Mutating an antibody Fv against a BrnT family toxin

The target was a BrnT family toxin from Methylobacterium terrae: MGENETTEWADLKNARNVEQRGIDFADLADAFDGRFALVAEDSRQPYGERRFNMLVELGGVLLSITFTPRPPRNRIISARLASRKERRTYHARQQSS

The starting Fv, numbered sequentially along each chain, was: VH: DVQLQESGPSLVKPSQTLSLTCSVTGDSVKINAWSWIRKFPGNRLEYMGFVWLKDRTVYNPSLKSRISITRDTSKNQYYLDLNSVTTEDTATYYCANLLGDYWGQGTLVTVSA VL: DIVLTQSPATLSVTPGNSVSLSCRASQSVDSNLHWYQQKSHESPRLLIKYASELESGIPSRFSGSGSGTDFTLSINSVETEDFGMYFCQQLDYVPFTFGGGTKLEIK

Computed backbone of the complex, before any changes:
């Protein structure tokens, strides 16, 4: 179980995400600092908890982060580079806001 | 505008460490993700690895025991160290940002006795 | 590692004709696939990002399509400056592998 001021995660899930995607959850705290982001609830499955997908720019790239609120933190479940559709949605909303 | 330029030796002896520098202007090495890629004779490209947020590195597993990518934000440079080279490491080495829209000119490194 | 298989290995074309270059991934990479052109003695030049987004400054005769495992780079009315090597790269799973390339040459 890893954590910082704003985020937490299961160490096994983080190790898989680093191995597969090259993204370490420990580096994602700034995604939750109030910067522009698009958040949508993920209802694709009955997860037994509320899950959200966040599109956010961090480190010069647009990320798609899956998390669940666990106040006072957010539990990160996965993170990857955003897809083309996600990029289009993010930039369209950023321009209209 | 962003510019990248590789520098370092063009000839390295087997078993030595290949060390290259990428100088970046027009962007900050602290903020973005920065890669090393090499092109072998015969036009094969190999992604070597990158350095990103908080000096985290991601390496190609084929190189994991030999590769180190680091950066110096005060000089706006990042570096490649490849240990224990052989003639099979002869290639043109490129620095580039992660998303691939900026590349250096490339530097040919020959590994030869 | 995700293997990207480019075909054909060499494509000979008369200027003015249109061509399509193929890149097939060994597993889905969603839309995280880029296309590069590399001419002799030059660095790779990004043409298409995220499978279908034309990079700024690239002529509109270039286009990309596909998602998942099958991707195509199309060149409408090939010009003489288009001859050279073309590579695909995936950025979905580390290591961010490249295809073996397609050489586009004058017929």
């Amino acid at each position: 179980m890893g954590e910082n001021e704003t985020t937490e995660w299961a160490d096994l899930k983080n190790a898989r995400n680093v191995e597969q995607r090259g993204i370490d959850f420990a580096d994602l705290a700034d995604a939750f600092d109030g910067r522009f982001a698009l958040v949508a609830e993920d209802s694709r499955q009955p997860y037994g908890e509320r899950r959200f997908n966040m599109l956010v720019e961090l480190g010069g790239v647009l990320l798609s982060i899956t998390f669940t609120p666990r106040p006072p933190r957010n539990r990160i479940i996965s993170a990857r580079l955003a897809s083309r559709k996600e990029r289009r949605t993010y930039h369209a909303r950023q321009q209209s806001s | 505008d962003v510019q990248l330029q590789e520098s370092g030796p063009s000839l390295v002896k087997p078993s030595q460490t290949l060390s290259l520098t990428c100088s970046v202007t027009g962007d900050s090495v602290k903020i973005n993700a920065w890669s090393w890629i090499r092109k072998f004779p015969g036009n094969r490209l190999e992604y070597m690895g990158f350095v990103w947020l908080k000096d985290r590195t991601v390496y190609n597993p084929s190189l994991k025991s030999r590769i180190s990518i680091t950066r110096d934000t005060s000089k706006n440079q990042y570096y490649l160290d490849l240990n224990s080279v052989t003639t099979e490491d002869t290639a043109t080495y490129y620095c580039a940002n992660l998303l691939g829209d900026y590349w250096g000119q490339g530097t040919l490194v020959t590994v030869s006795a | 590692d995700i293997v990207l298989t480019q075909s054909p290995a060499t494509l000979s074309v008369t200027p003015g004709n249109s061509v399509s270059l193929s890149c097939r991934a060994s597993q889905s990479v969603d839309s995280n696939l880029h296309w590069y052109q590399q001419k002799s003695h030059e660095s790779p030049r990004l043409l298409i990002k995220y499978a279908s987004e034309l990079e700024s400054g690239i002529p509109s005769r270039f286009s990309g399509s596909g998602s998942g495992t099958d991707f195509t780079l199309s060149i409408n009315s090939v010009e003489t400056e288009d001859f050279g090597m073309y590579f695909c790269q995936q950025l979905d799973y580390v290591p961010f592998t490249f295809g073996g390339g397609t050489k586009l040459e004058i017929k």

Every structure and every verdict on binding below came from a computed prediction, not from a measurement.

The first design carried heavy-chain N32D, in CDR-H1, and was a poorer predicted binder than the starting Fv. Asparagine and aspartate alike only grazed target G59 and G60, but contacts disappeared elsewhere. Heavy-chain W52 lost its hydrogen bond to the backbone of target G59, heavy-chain L99 left target V61, and light-chain S31 lost its hydrogen bond to the backbone of target R84. A charge with no partner beside the glycine loop may have unsettled the wider fit.

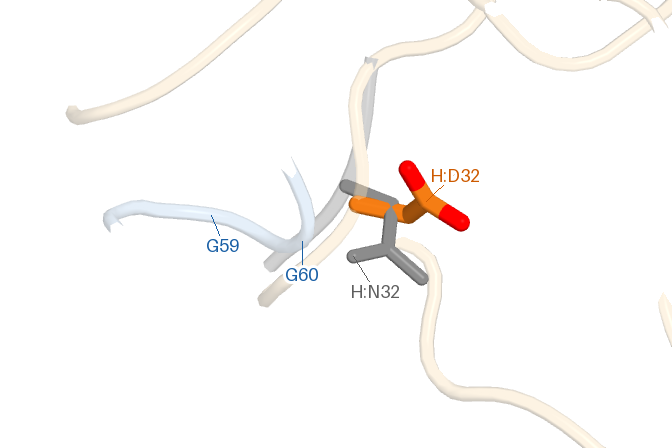
Heavy-chain N32D beside target G59 and G60, with the old side chain in gray, the new one in orange and target residues in blue. Only one of the repeated predictions is pictured each time, with dashes for its possible hydrogen bonds; the text goes by what most predictions agree on, which may be fewer bonds.

Light-chain L91D, in CDR-L3, gave a far poorer predicted binder. The leucine had made only marginal contact with target L81, yet with aspartate there the Fv could not be placed reliably on the toxin. One plausible reason was the cost of holding a charge in nonpolar surroundings.

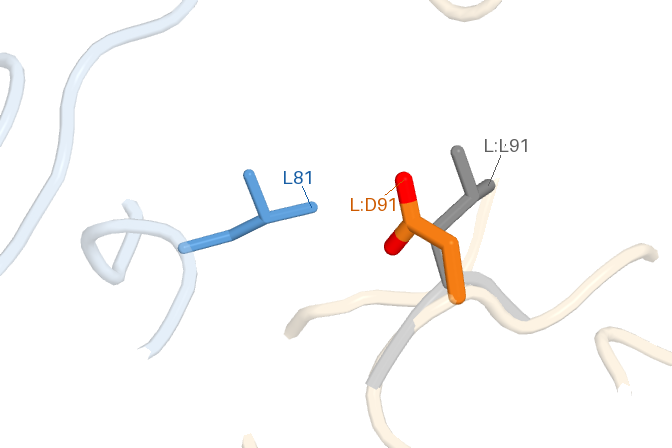
Light-chain L91D, laid onto the parent's pose, near target L81.

With light-chain D30N, in CDR-L1, predicted binding was much poorer than the parent's. The aspartate had merely brushed target S83, and the mutant yielded no dependable model of the complex. Asparagine keeps the size of aspartate but removes its charge, which may have mattered near this arginine-rich surface, although the direct contacts did not explain so large a loss.

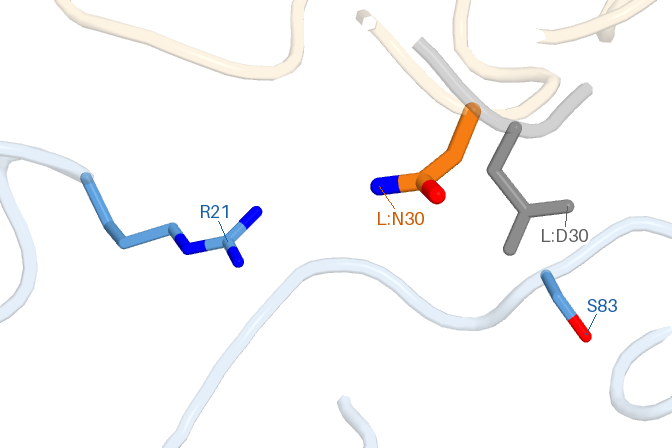
Light-chain D30N with target R21 and S83.

Heavy-chain V58F, in CDR-H2, produced a far better predicted binder, which became the parent. The valine had rested against target G22, whereas the phenylalanine made no lasting contact with the toxin. Instead, heavy-chain F50 now lay against G22. Glycine has no side chain and leaves its backbone open to a flat ring, so the gain may have been indirect, with the larger residue at 58 helping to seat F50.

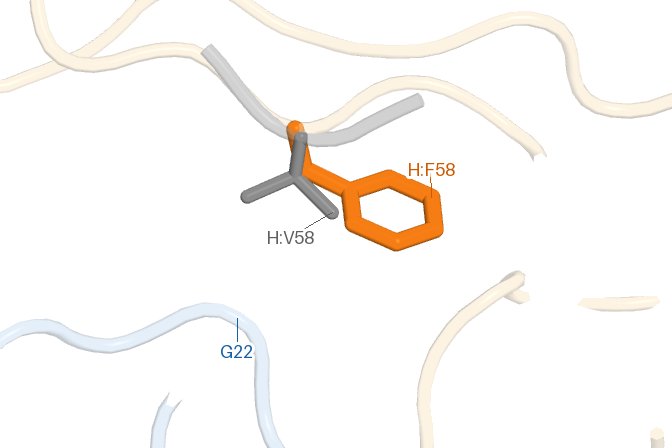
Heavy-chain V58F near target G22.

On this new parent, heavy-chain I31Y in CDR-H1 left predicted binding about the same. Like the isoleucine, the tyrosine scarcely reached target G59 and G60. Its ring and hydroxyl found no new partner, and the mutation was not kept.

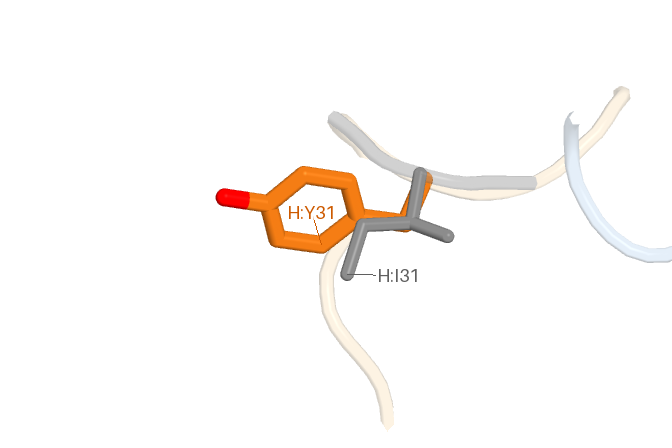
Heavy-chain I31Y, with no target residue near enough to be drawn.

Heavy-chain I31K, at the same position, made a better predicted binder and was carried forward. Where isoleucine had only skirted the glycine loop, the lysine's backbone formed a hydrogen bond with the backbone of target G60, while heavy-chain W52 and L53 gave up their packing against target G59. The new bond did not involve the lysine's charge. Since tyrosine had brought no such change, a flexible side chain at ease in water may have let the main chain settle closer to the toxin.

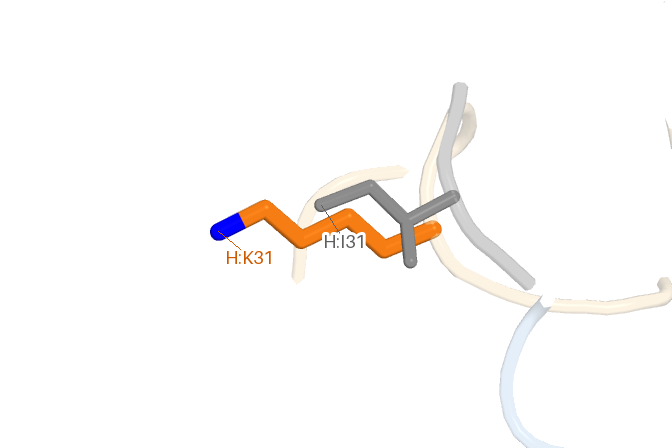
Heavy-chain I31K, with no target residue close enough to appear.

The next design added light-chain N32L, in CDR-L1, and was a better predicted binder than its parent. The asparagine had lightly touched target L81, A82 and S83, whereas the leucine packed against L81. Trading a polar amide for a hydrocarbon probably gave that nonpolar target residue a more suitable neighbor. The mutation joined heavy-chain V58F and I31K in the parent.

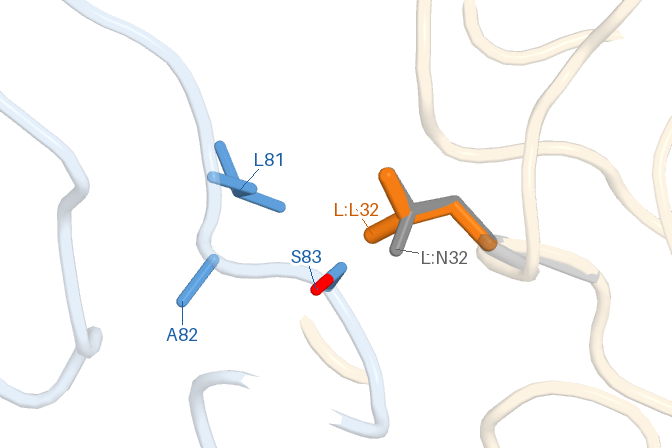
Light-chain N32L with target L81, A82 and S83.

Heavy-chain L98M, in CDR-H3, made no appreciable difference to predicted binding and was not retained. A glancing contact with target L81 gave way to an equally faint one with target V61. Neither hydrophobic side chain appeared to contribute much to the interface.

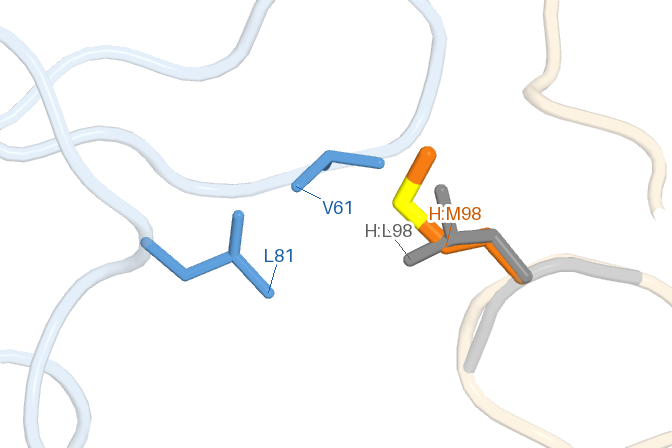
Heavy-chain L98M with target V61 and L81.

The design with heavy-chain W52V, in CDR-H2, was a far poorer predicted binder. The tryptophan had covered target I23, V61 and L63 and formed a hydrogen bond to the backbone of target G59, while the valine held no consistent contact. Heavy-chain A33 gained a backbone hydrogen bond with G59 and heavy-chain L99 came to rest on V61, but these did not make up the loss. Valine was presumably too small to span the hydrophobic patch, and its side chain lacked the indole's hydrogen-bond donor.

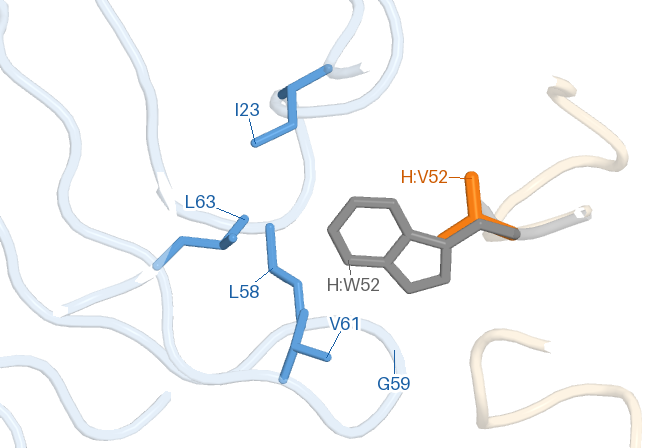
Heavy-chain W52V among target I23, L58, G59, V61 and L63.

Heavy-chain L99I, in CDR-H3, came out about level with the parent in predicted binding. In that parent the leucine only brushed target G60 and L81, and the isoleucine just grazed L81. Light-chain S52 gained some packing against target R84, without evident benefit. The exchange of isomers was not kept.

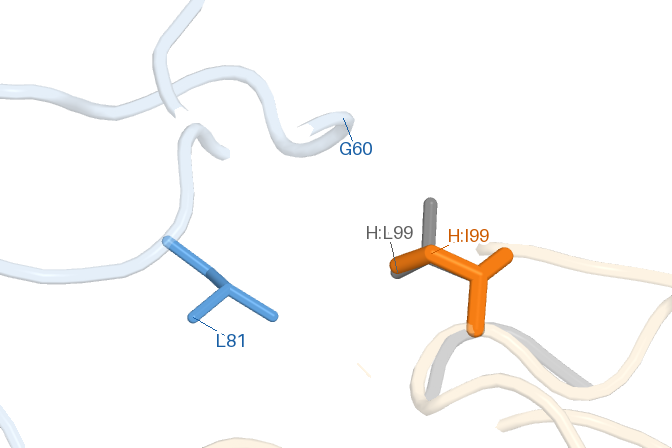
Heavy-chain L99I with target G60 and L81.

Light-chain S31K, in CDR-L1, resulted in a much poorer predicted binder. The serine had nestled against target R84 and formed a hydrogen bond to its backbone. Lysine lost both interactions and brought a positive charge close to the arginine. The backbone hydrogen bond between light-chain Y50 and R84 also went, as did the packing of heavy-chain R56 against target D24. Repulsion and extra bulk probably both worked against a site suited to a small polar residue.

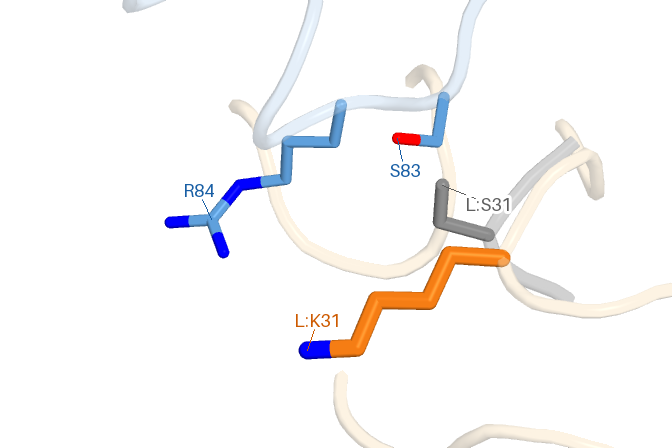
Light-chain S31K beside target S83 and R84.

After light-chain Y50F, in CDR-L2, predicted binding was essentially unchanged, and the parent kept its tyrosine. The phenylalanine still lay against target R84 and R87, although the backbone hydrogen bond to R84 was absent. This suggested that contact between the ring and the arginines mattered more than either that bond or the hydroxyl group.

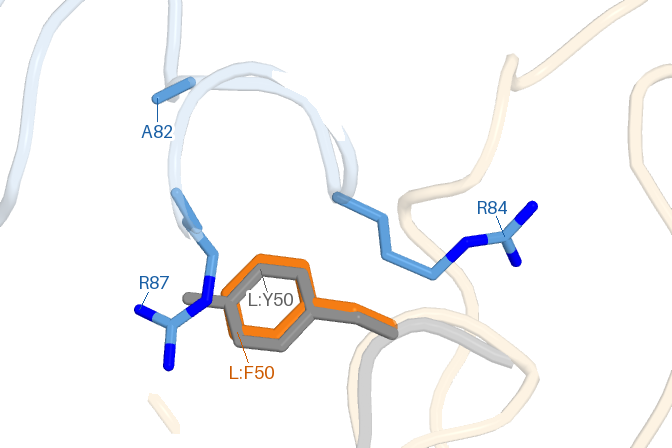
Light-chain Y50F with target A82, R84 and R87.

Heavy-chain F50I, in CDR-H2, yielded a poorer predicted binder. The phenylalanine had lain against target G22, but the isoleucine had no stable contact with the toxin, and new packing of heavy-chain L99 against target V61 did not compensate. A branched side chain seemed a poor substitute for a flat ring over glycine, which supported the idea that heavy-chain V58F had acted through F50.

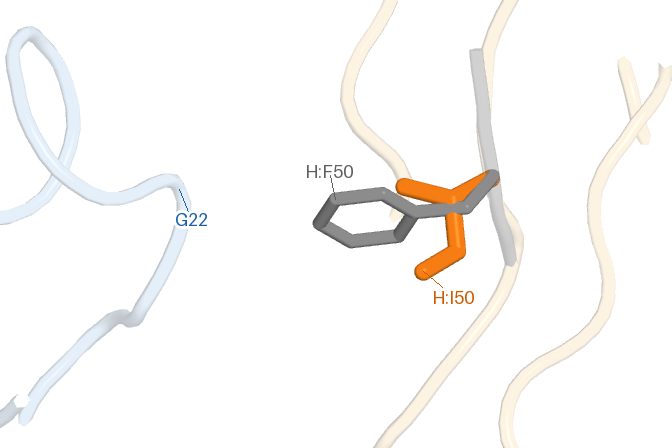
Heavy-chain F50I near target G22.

Light-chain S52D, in CDR-L2, was neither a better nor a poorer predicted binder and was not adopted. The serine had formed a hydrogen bond to target R84. The aspartate packed against R84 and made salt bridges with it and target R88, while light-chain Y50 lost its backbone hydrogen bond to R84. That loss, together with the cost of stripping water from charged groups, may have offset the new attraction.

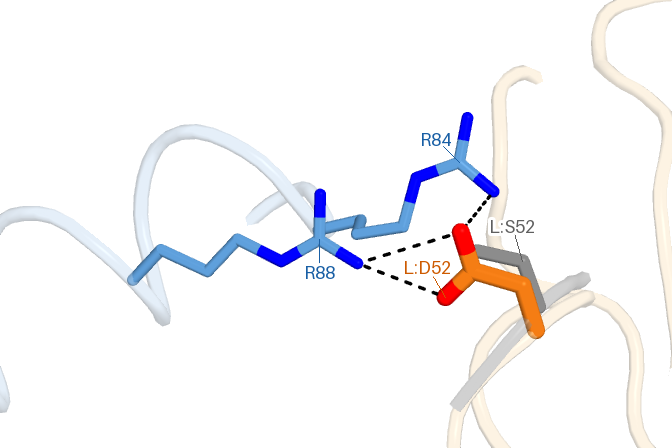
Light-chain S52D with target R84 and R88.

Light-chain Y50R, in CDR-L2, made the Fv a poorer predicted binder than the parent. The arginine preserved the tyrosine's packing against target R84 and R87 and the backbone hydrogen bond to R84, but it set a positive charge next to R87. Because neutral phenylalanine had been tolerated here, repulsion was a likely cause, perhaps along with the loss of the aromatic ring.

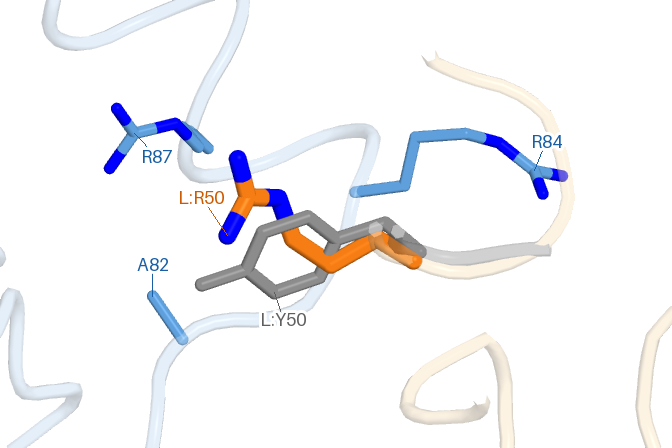
Light-chain Y50R with target A82, R84 and R87.

The best design overall combined heavy-chain I31K and V58F with light-chain N32L. It was a far better predicted binder than the starting Fv, and its interface was modelled with confidence.

Its sequence was: VH: DVQLQESGPSLVKPSQTLSLTCSVTGDSVKKNAWSWIRKFPGNRLEYMGFVWLKDRTFYNPSLKSRISITRDTSKNQYYLDLNSVTTEDTATYYCANLLGDYWGQGTLVTVSA VL: DIVLTQSPATLSVTPGNSVSLSCRASQSVDSLLHWYQQKSHESPRLLIKYASELESGIPSRFSGSGSGTDFTLSINSVETEDFGMYFCQQLDYVPFTFGGGTKLEIK

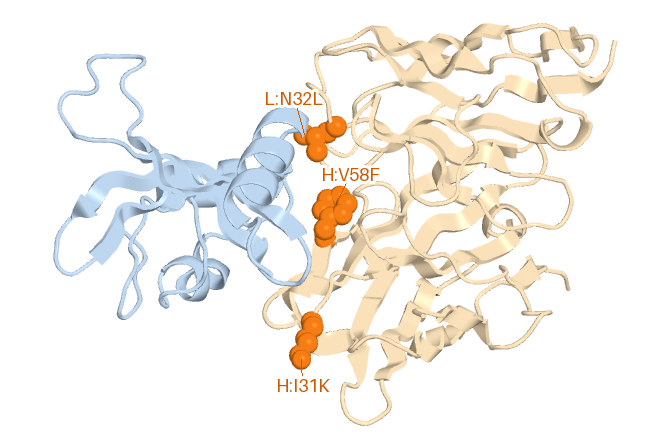
The whole final complex, with the target in pale blue, the Fv in pale orange and the side chains that differ from the start as orange spheres.

On the heavy chain, the predictions favored aromatic residues in CDR-H2: tryptophan at 52 over target I23, V61 and L63, phenylalanine at 50 against target G22, and phenylalanine at 58, apparently in support. Lysine was preferred at heavy-chain 31, where the backbone met target G60. Heavy-chain K54 and R56 formed salt bridges with the acidic patch of target D24, D27 and D30, and light-chain D92, Y93 and V94 held target Q20 to G22, although none of these was tested by mutation.

Elsewhere on the light chain, the predictions favored leucine at 32 against target L81, a small polar residue at 31 and an aromatic ring at 50 beside target R84 and R87. They disfavored a positive charge at those last two positions, smaller aliphatic residues at heavy-chain 50 and 52, aspartate at heavy-chain 32 or light-chain 91, and the replacement of light-chain D30 by a neutral amide.